# Fitting a nanobody to the edge of Rpo5

A tyrosine on a β-strand is the landmark of this site on Rpo5, a subunit of archaeal DNA-directed RNA polymerase. Our binder is a 120-residue nanobody. Every structure here is computed, and each verdict on binding comes from scoring those models, not from measurement.

Target: MFTKTKSQLEKPKMSIKKHNLVPKHTLLTDKQKEKLLADLHVTIKELPKIRLSDSAIQPLEAKSNDIIKISRESRSAGNSVYYRIVIE

Starting nanobody: QVQLQESGGGLVQAGGSLRLSCAASGSTSGIDIMGWYRQAPGKQRELLASIRRDGGPYYADSVKDRFTISRDNAKNTVYLQINSLKPEDTAVYYCNSVIRLGIAGFLEYWGQGTQVTVSS

A model of the two together, with the target as the first chain:
Amino acid sequence: MFTKTKSQLEKPKMSIKKHNLVPKHTLLTDKQKEKLLADLHVTIKELPKIRLSDSAIQPLEAKSNDIIKISRESRSAGNSVYYRIVIE
Amino acid sequence: QVQLQESGGGLVQAGGSLRLSCAASGSTSGIDIMGWYRQAPGKQRELLASIRRDGGPYYADSVKDRFTISRDNAKNTVYLQINSLKPEDTAVYYCNSVIRLGIAGFLEYWGQGTQVTVSS
């Protein structure tokens, strides 16, 4: 899942806090989406949802039916990765 | 926690072969997918192959005719046979394992990588 993807979200330029740990949100490519659904053995309808209006994904300029990868790094517990489908 | 250790890299002549191994240790009972990626200097890490617990493999188009992934679930070990090596295959090769947390949640673990260098 660490192939070429769209740019990671940047925080607003007025932010002064450096220790706010925000999960990384990225869009999947069409190939990554196809592989994910095959690996999960699920349809798009079964995925958890995120609205297009959600502030966490607005800079990604996502469209309905895009899949968002949400990840948090942990130095000792592995990376937490979650997927959500964009809805209107 | 899962720890991953790659081995089997090294220096090889063009046209040669290597067999990479990756052993998982720790809390391994939940590992669903294991995979291999590589990263050449200045490039992004790319998925090469992955394999589910049930043995279902996936291969990137760029390597499907030359690379073979296999898995020994009893040893929690994944293998990548890499044949007909070319200088452009020179990279650090990384092992990855994935534990499913539910419908759409995962824990990913990464090894530290093994260098493969292909000389012309």

Numbering runs sequentially along each chain, without an antibody numbering scheme. That tyrosine is the target's Y83. The nanobody's CDR3 lies alongside its strand, with A104, F106 and E108 making backbone hydrogen bonds to target Y83, V81 and N79. CDR1 and CDR2 meet a helix carrying target K35 and D39.

Each step mutates the best design so far and is compared with it.

## The CDR loops, from helix to strand

Problem: What does D32N do in CDR1?

Solution: Predicted affinity is about the same. Neither side chain makes steady contact with Rpo5, and the starting design stays.

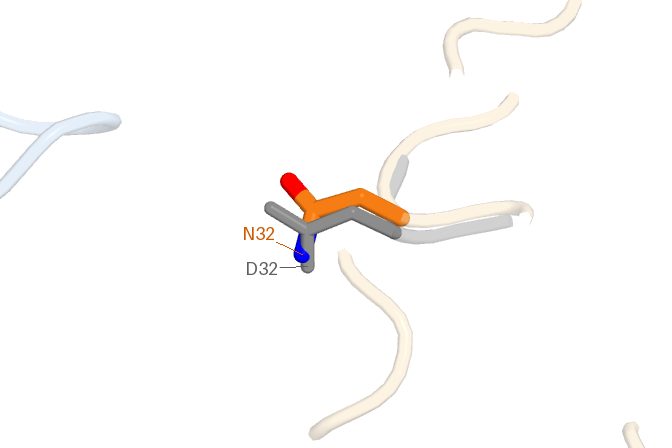
D32N, with no target residue near enough to draw; close-ups show old side chains in gray, new ones in orange and target residues in blue. The close-ups each come from a single predicted structure, whose polar contacts are dashed; the text goes by what most predictions agree on, which may be fewer bonds.

Problem: How does Y58M in CDR2 fare with I103W and A104R in CDR3?

Solution: The variant is a poorer predicted binder. Originally Y58 rests on target K35, I103 grazes target L40 and E46, and A104 sits against target P48. The new model has no reliable pose, so no single mutation can be blamed.

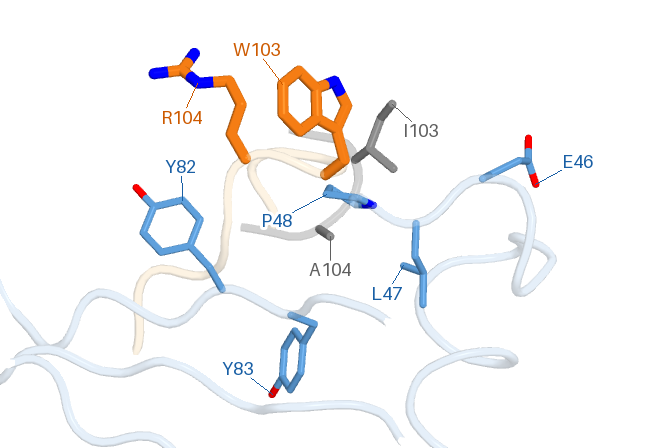
A104R and I103W laid onto the earlier pose, near target E46, L47, P48, Y82 and Y83.

Problem: What about R52K in CDR2, with R100D and Y109S in CDR3?

Solution: Predicted affinity is lower, and the docking becomes uncertain. R52 only brushes the target, but R100 hydrogen-bonds to the target's L40 backbone and Y109 lies on target A77 and G78. Shorter side chains may not reach those partners.

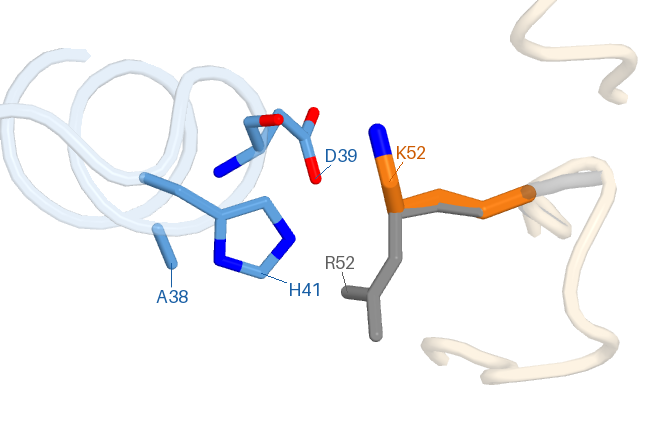
R52K laid onto the earlier pose, beside target A38, D39 and H41.

Problem: And R100W by itself?

Solution: It underperforms in silico, with no dependable pose. Arginine both leans on target L40 and bonds to its backbone, a pairing of flexible reach and polar tip that tryptophan probably cannot copy.

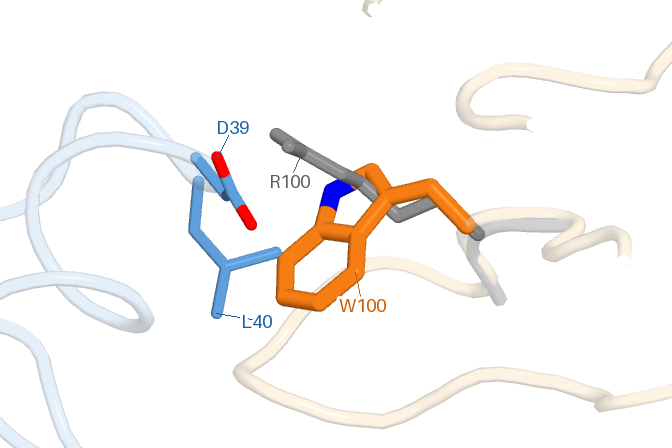
R100W beside target D39 and L40.

## The CDR3 tip

Problem: What happens with A104D?

Solution: Predicted affinity is higher, making this the best design so far. Aspartate keeps alanine's contact with target P48 and backbone bond to Y83, and adds a salt bridge to target R84, a plausible source of the gain. The pose also shifts, bringing nanobody L101 onto target Y82.

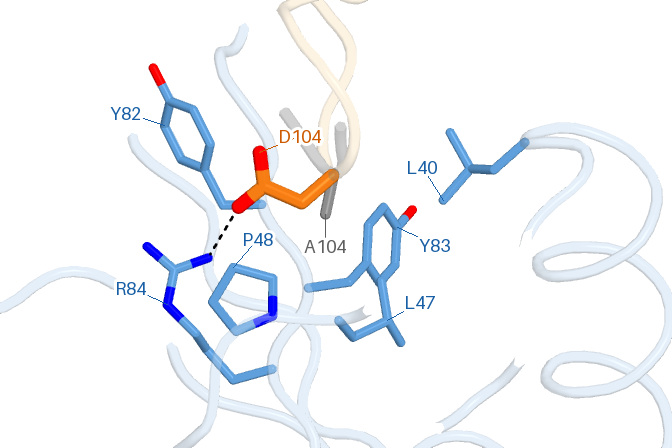
A104D among target L40, L47, P48, Y82, Y83 and R84.

Problem: With D104 in place, what do D32N and G105D do?

Solution: The pair is expected to give a weaker binder. Nanobody D32 has no steady partner, while G105 lightly touches target L40 and V81 through Y83. The variant cannot be placed with confidence.

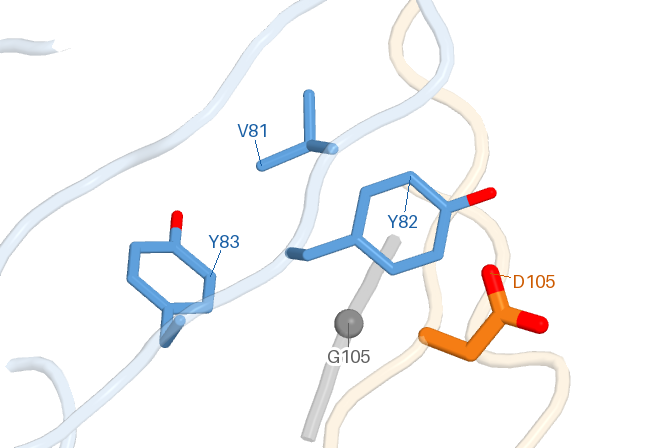
G105D, made together with D32N, near target V81, Y82 and Y83.

Problem: What about G105D alone?

Solution: It is predicted to bind far worse, again without a trustworthy pose. Adjacent aspartates at 104 and 105 may repel each other or strain the loop.

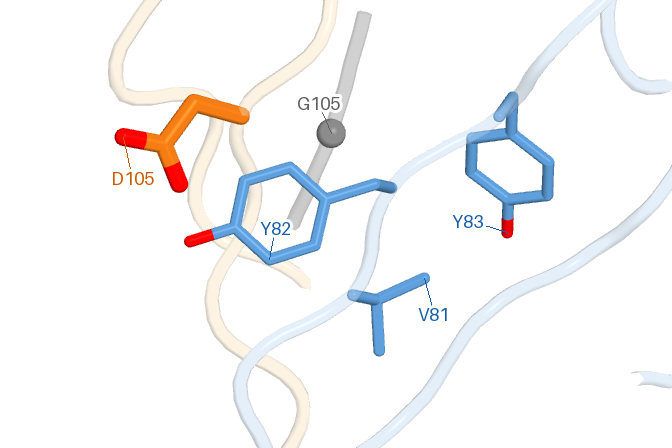
G105D beside target V81, Y82 and Y83.

Problem: How does L101F fare in CDR3?

Solution: Predicted affinity is lower. Leucine nestles against target Y82, whereas phenylalanine hardly reaches it, suggesting a poorer fit for the rigid ring. New contacts between nanobody R52 and target H41 do not appear to compensate.

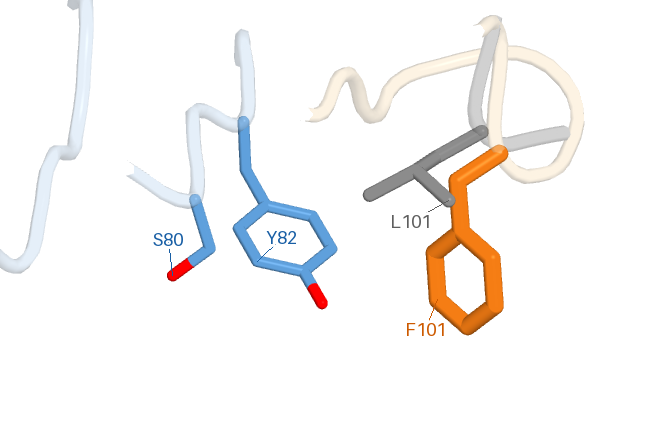
L101F near target S80 and Y82.

Problem: What if D32N and G105D come with D104A?

Solution: This combination outperforms in silico and becomes the best design so far. A104 gives up the bridge to target R84 but contacts target P48 and Y83, while D105 settles on target Y82. N32 remains out of contact. As the pose shifts, nanobody L101 and L107 lose their packing on target Y82 and S80.

Only position 104 separates this variant from the earlier D32N and G105D pair, so the tip seems to suit one aspartate but not two.

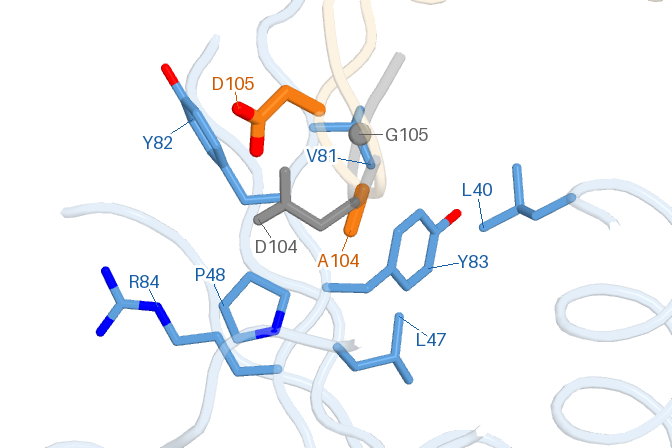
D104A and G105D among target L40, L47, P48 and V81 through R84.

## Along the paired strands

Problem: What comes of S50N in CDR2, with D105T and Y109I in CDR3?

Solution: Predicted affinity is much lower. N50 still bonds to target K35 and T105 still meets target Y82, but I109 loses tyrosine's packing on target A77 and G78 and its bond to the A77 backbone. Among other changes, a salt bridge from framework D61 to target K31 disappears. The cost may be shared.

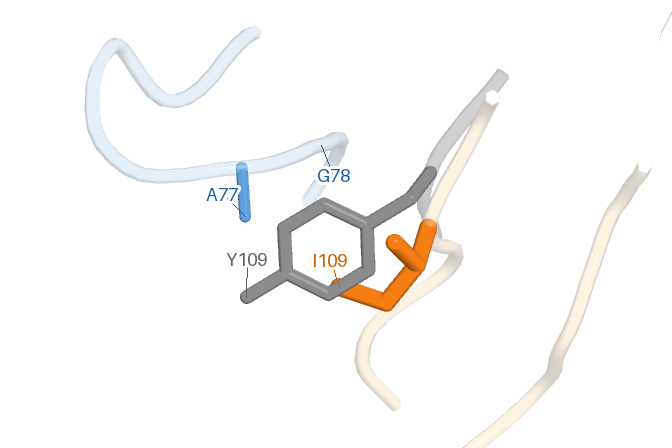
Y109I beside target A77 and G78.

Problem: How do A104V and F106W fare together?

Solution: They make a far poorer predicted binder, with no convincing pose. A104 fits against target P48 and Y83, and F106 against target L40 and Y83. Enlarging both may crowd the backbone pairing.

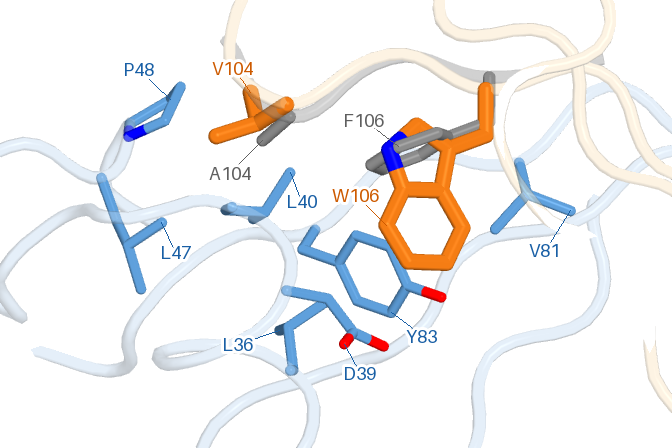
F106W and A104V among target L36, D39, L40, L47, P48, V81 and Y83.

Problem: What about L107N and E108H, further along CDR3?

Solution: The variant is predicted to bind much worse. N107 turns a glancing contact into a hydrogen bond with target S80, and H108 keeps glutamate's contacts with target N79 and V81. However, nanobody R100 and Y109 lose their bonds to the target backbone, which may outweigh the gains.

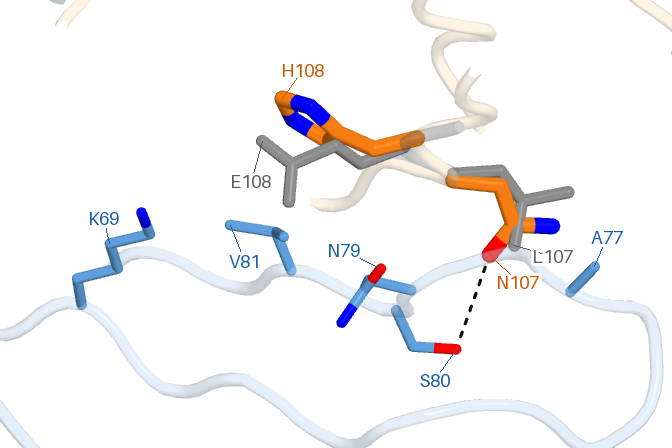
E108H and L107N near target K69, A77, N79, S80 and V81.

Problem: What do D105S and F106Y do?

Solution: Predicted affinity is far lower. Both positions keep their partners, and nanobody E108 gains a salt bridge to target K69, so the contacts do not explain it. Losing a charge or putting a hydroxyl near the greasy target L40 could matter.

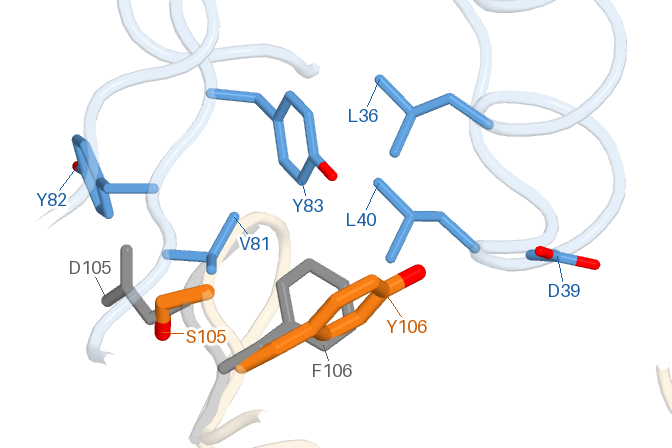
F106Y and D105S among target L36, D39, L40, V81, Y82 and Y83.

Problem: How about two aromatics, A104W and D105F?

Solution: This is expected to be a weaker binder. W104 spreads over target V42, E46, L47 and P48 and bonds to the E46 backbone, while F105 covers target S80 and Y82. But the backbone pairing with target Y83 is gone, and the extra surface may not repay that loss.

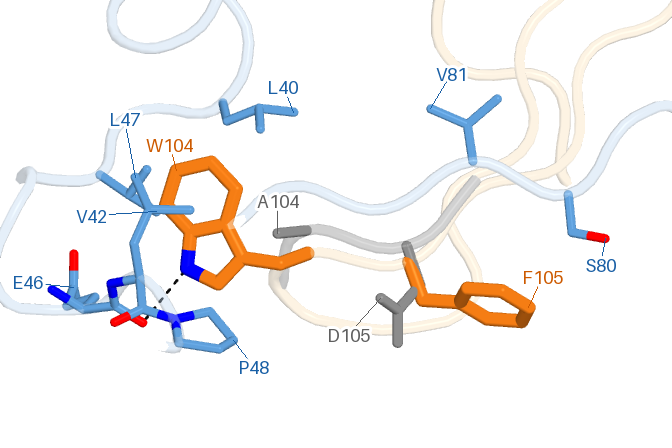
A104W and D105F among target L40, V42, E46, L47, P48, S80 and V81.

## Around CDR3 and across the helix

Problem: What happens with V98L and I99K at the base of CDR3?

Solution: Predicted affinity is much higher, and this becomes the best design so far. Neither position touches Rpo5 steadily, before or after. Nanobody R52 gains packing on target D39, while Y109 loses it on target A77. These small changes hardly explain the result; one or both mutations may help shape the loop.

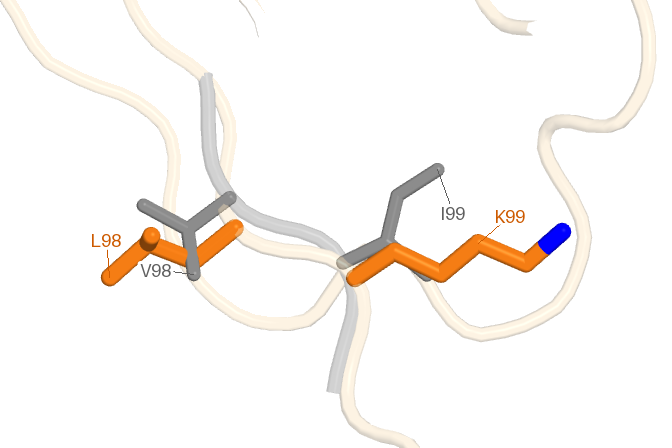
V98L and I99K, with no target residue near enough to draw.

Problem: How do R52Y and D54S fare in CDR2?

Solution: The pair underperforms badly in silico. Y52 still lies on target D39 and bonds to its backbone, but cannot replace arginine's salt bridge, a likely cost. S54 loses a faint touch on target H41, and nanobody S50 no longer bonds to target K35.

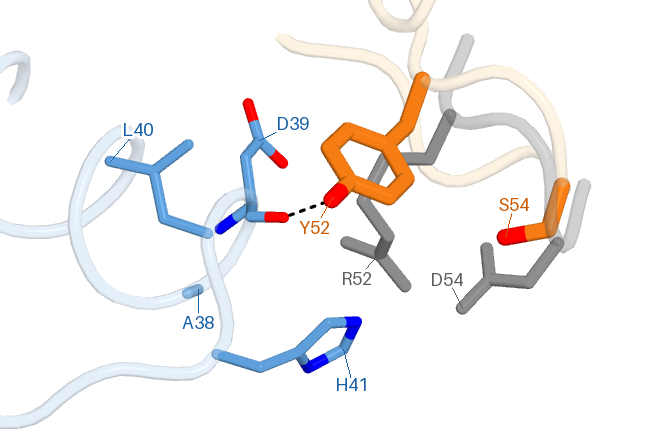
R52Y and D54S near target A38, D39, L40 and H41.

Problem: What does A104N do?

Solution: It is a far poorer predicted binder. Asparagine leaves target P48 for Y82, and a hydrogen bond to the target's Y83 backbone replaces the backbone-to-backbone pairing. Nanobody D105 loses both its contact with target Y82 and the salt bridge it makes to R84 in the best design so far. The amide seems to disturb the whole tip.

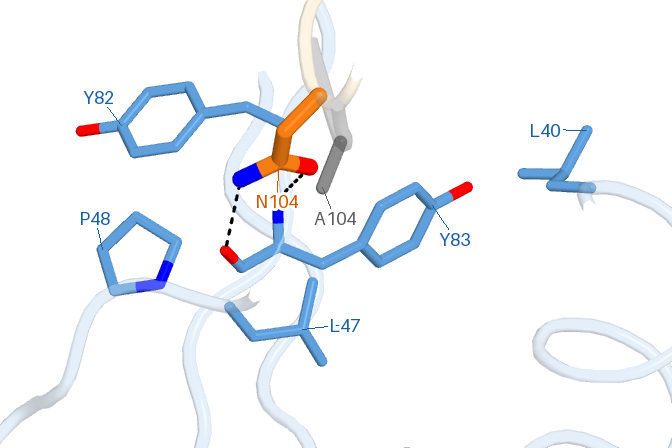
A104N among target L40, L47, P48, Y82 and Y83.

Problem: What about I33R in CDR1 with L107N in CDR3?

Solution: The variant is expected to be a much weaker binder. Despite its opposite charge, R33 only skims target D39, where isoleucine sits snugly. Position 107 stays peripheral. Nanobody S50, R52 and D61 also lose contacts with target K35, D39 and K31, suggesting a looser hold on the helix.

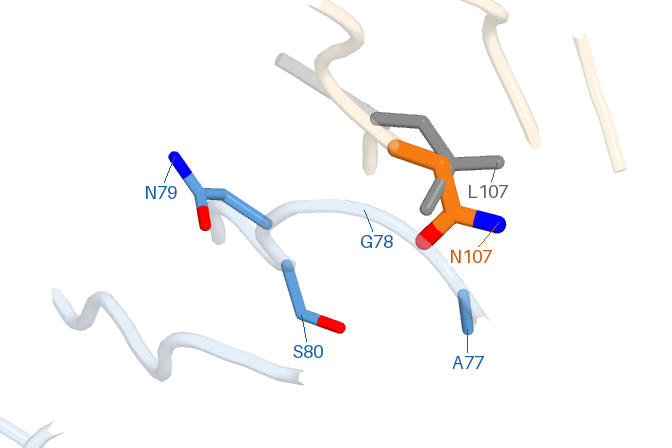
L107N near target A77, G78, N79 and S80.

## What Rpo5 wants from a binder

The best design overall carries D32N, V98L, I99K and G105D. It has a confidently modelled interface and is predicted to bind far better than the starting nanobody.

Final nanobody: QVQLQESGGGLVQAGGSLRLSCAASGSTSGINIMGWYRQAPGKQRELLASIRRDGGPYYADSVKDRFTISRDNAKNTVYLQINSLKPEDTAVYYCNSLKRLGIADFLEYWGQGTQVTVSS

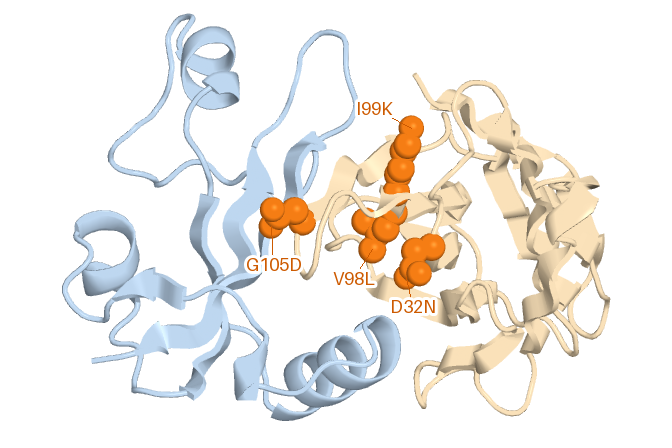
The final complex, with Rpo5 in pale blue, the nanobody in pale orange and side chains that differ from the start as orange spheres.

The predictions favor a CDR3 that pairs with the target's strand through the backbones of positions 104, 106 and 108. They favor phenylalanine at 106 against target L40 and Y83, and a single aspartate near target R84, best at 105 with alanine at 104. R100 supplies a bond to the target's L40 backbone, and Y109 covers target G78. Behind the interface, L98 and K99 are favored as a pair.

Along the helix, the models favor I33 and a positive R52 at target D39, S50 and Y58 at target K35, and an acidic D61 at target K31.

They disfavor adjacent aspartates at the tip, bulky residues or asparagine at 104, and replacing R100. Extra contacts are no guarantee of higher predicted affinity, especially when they come at the expense of backbone hydrogen bonds.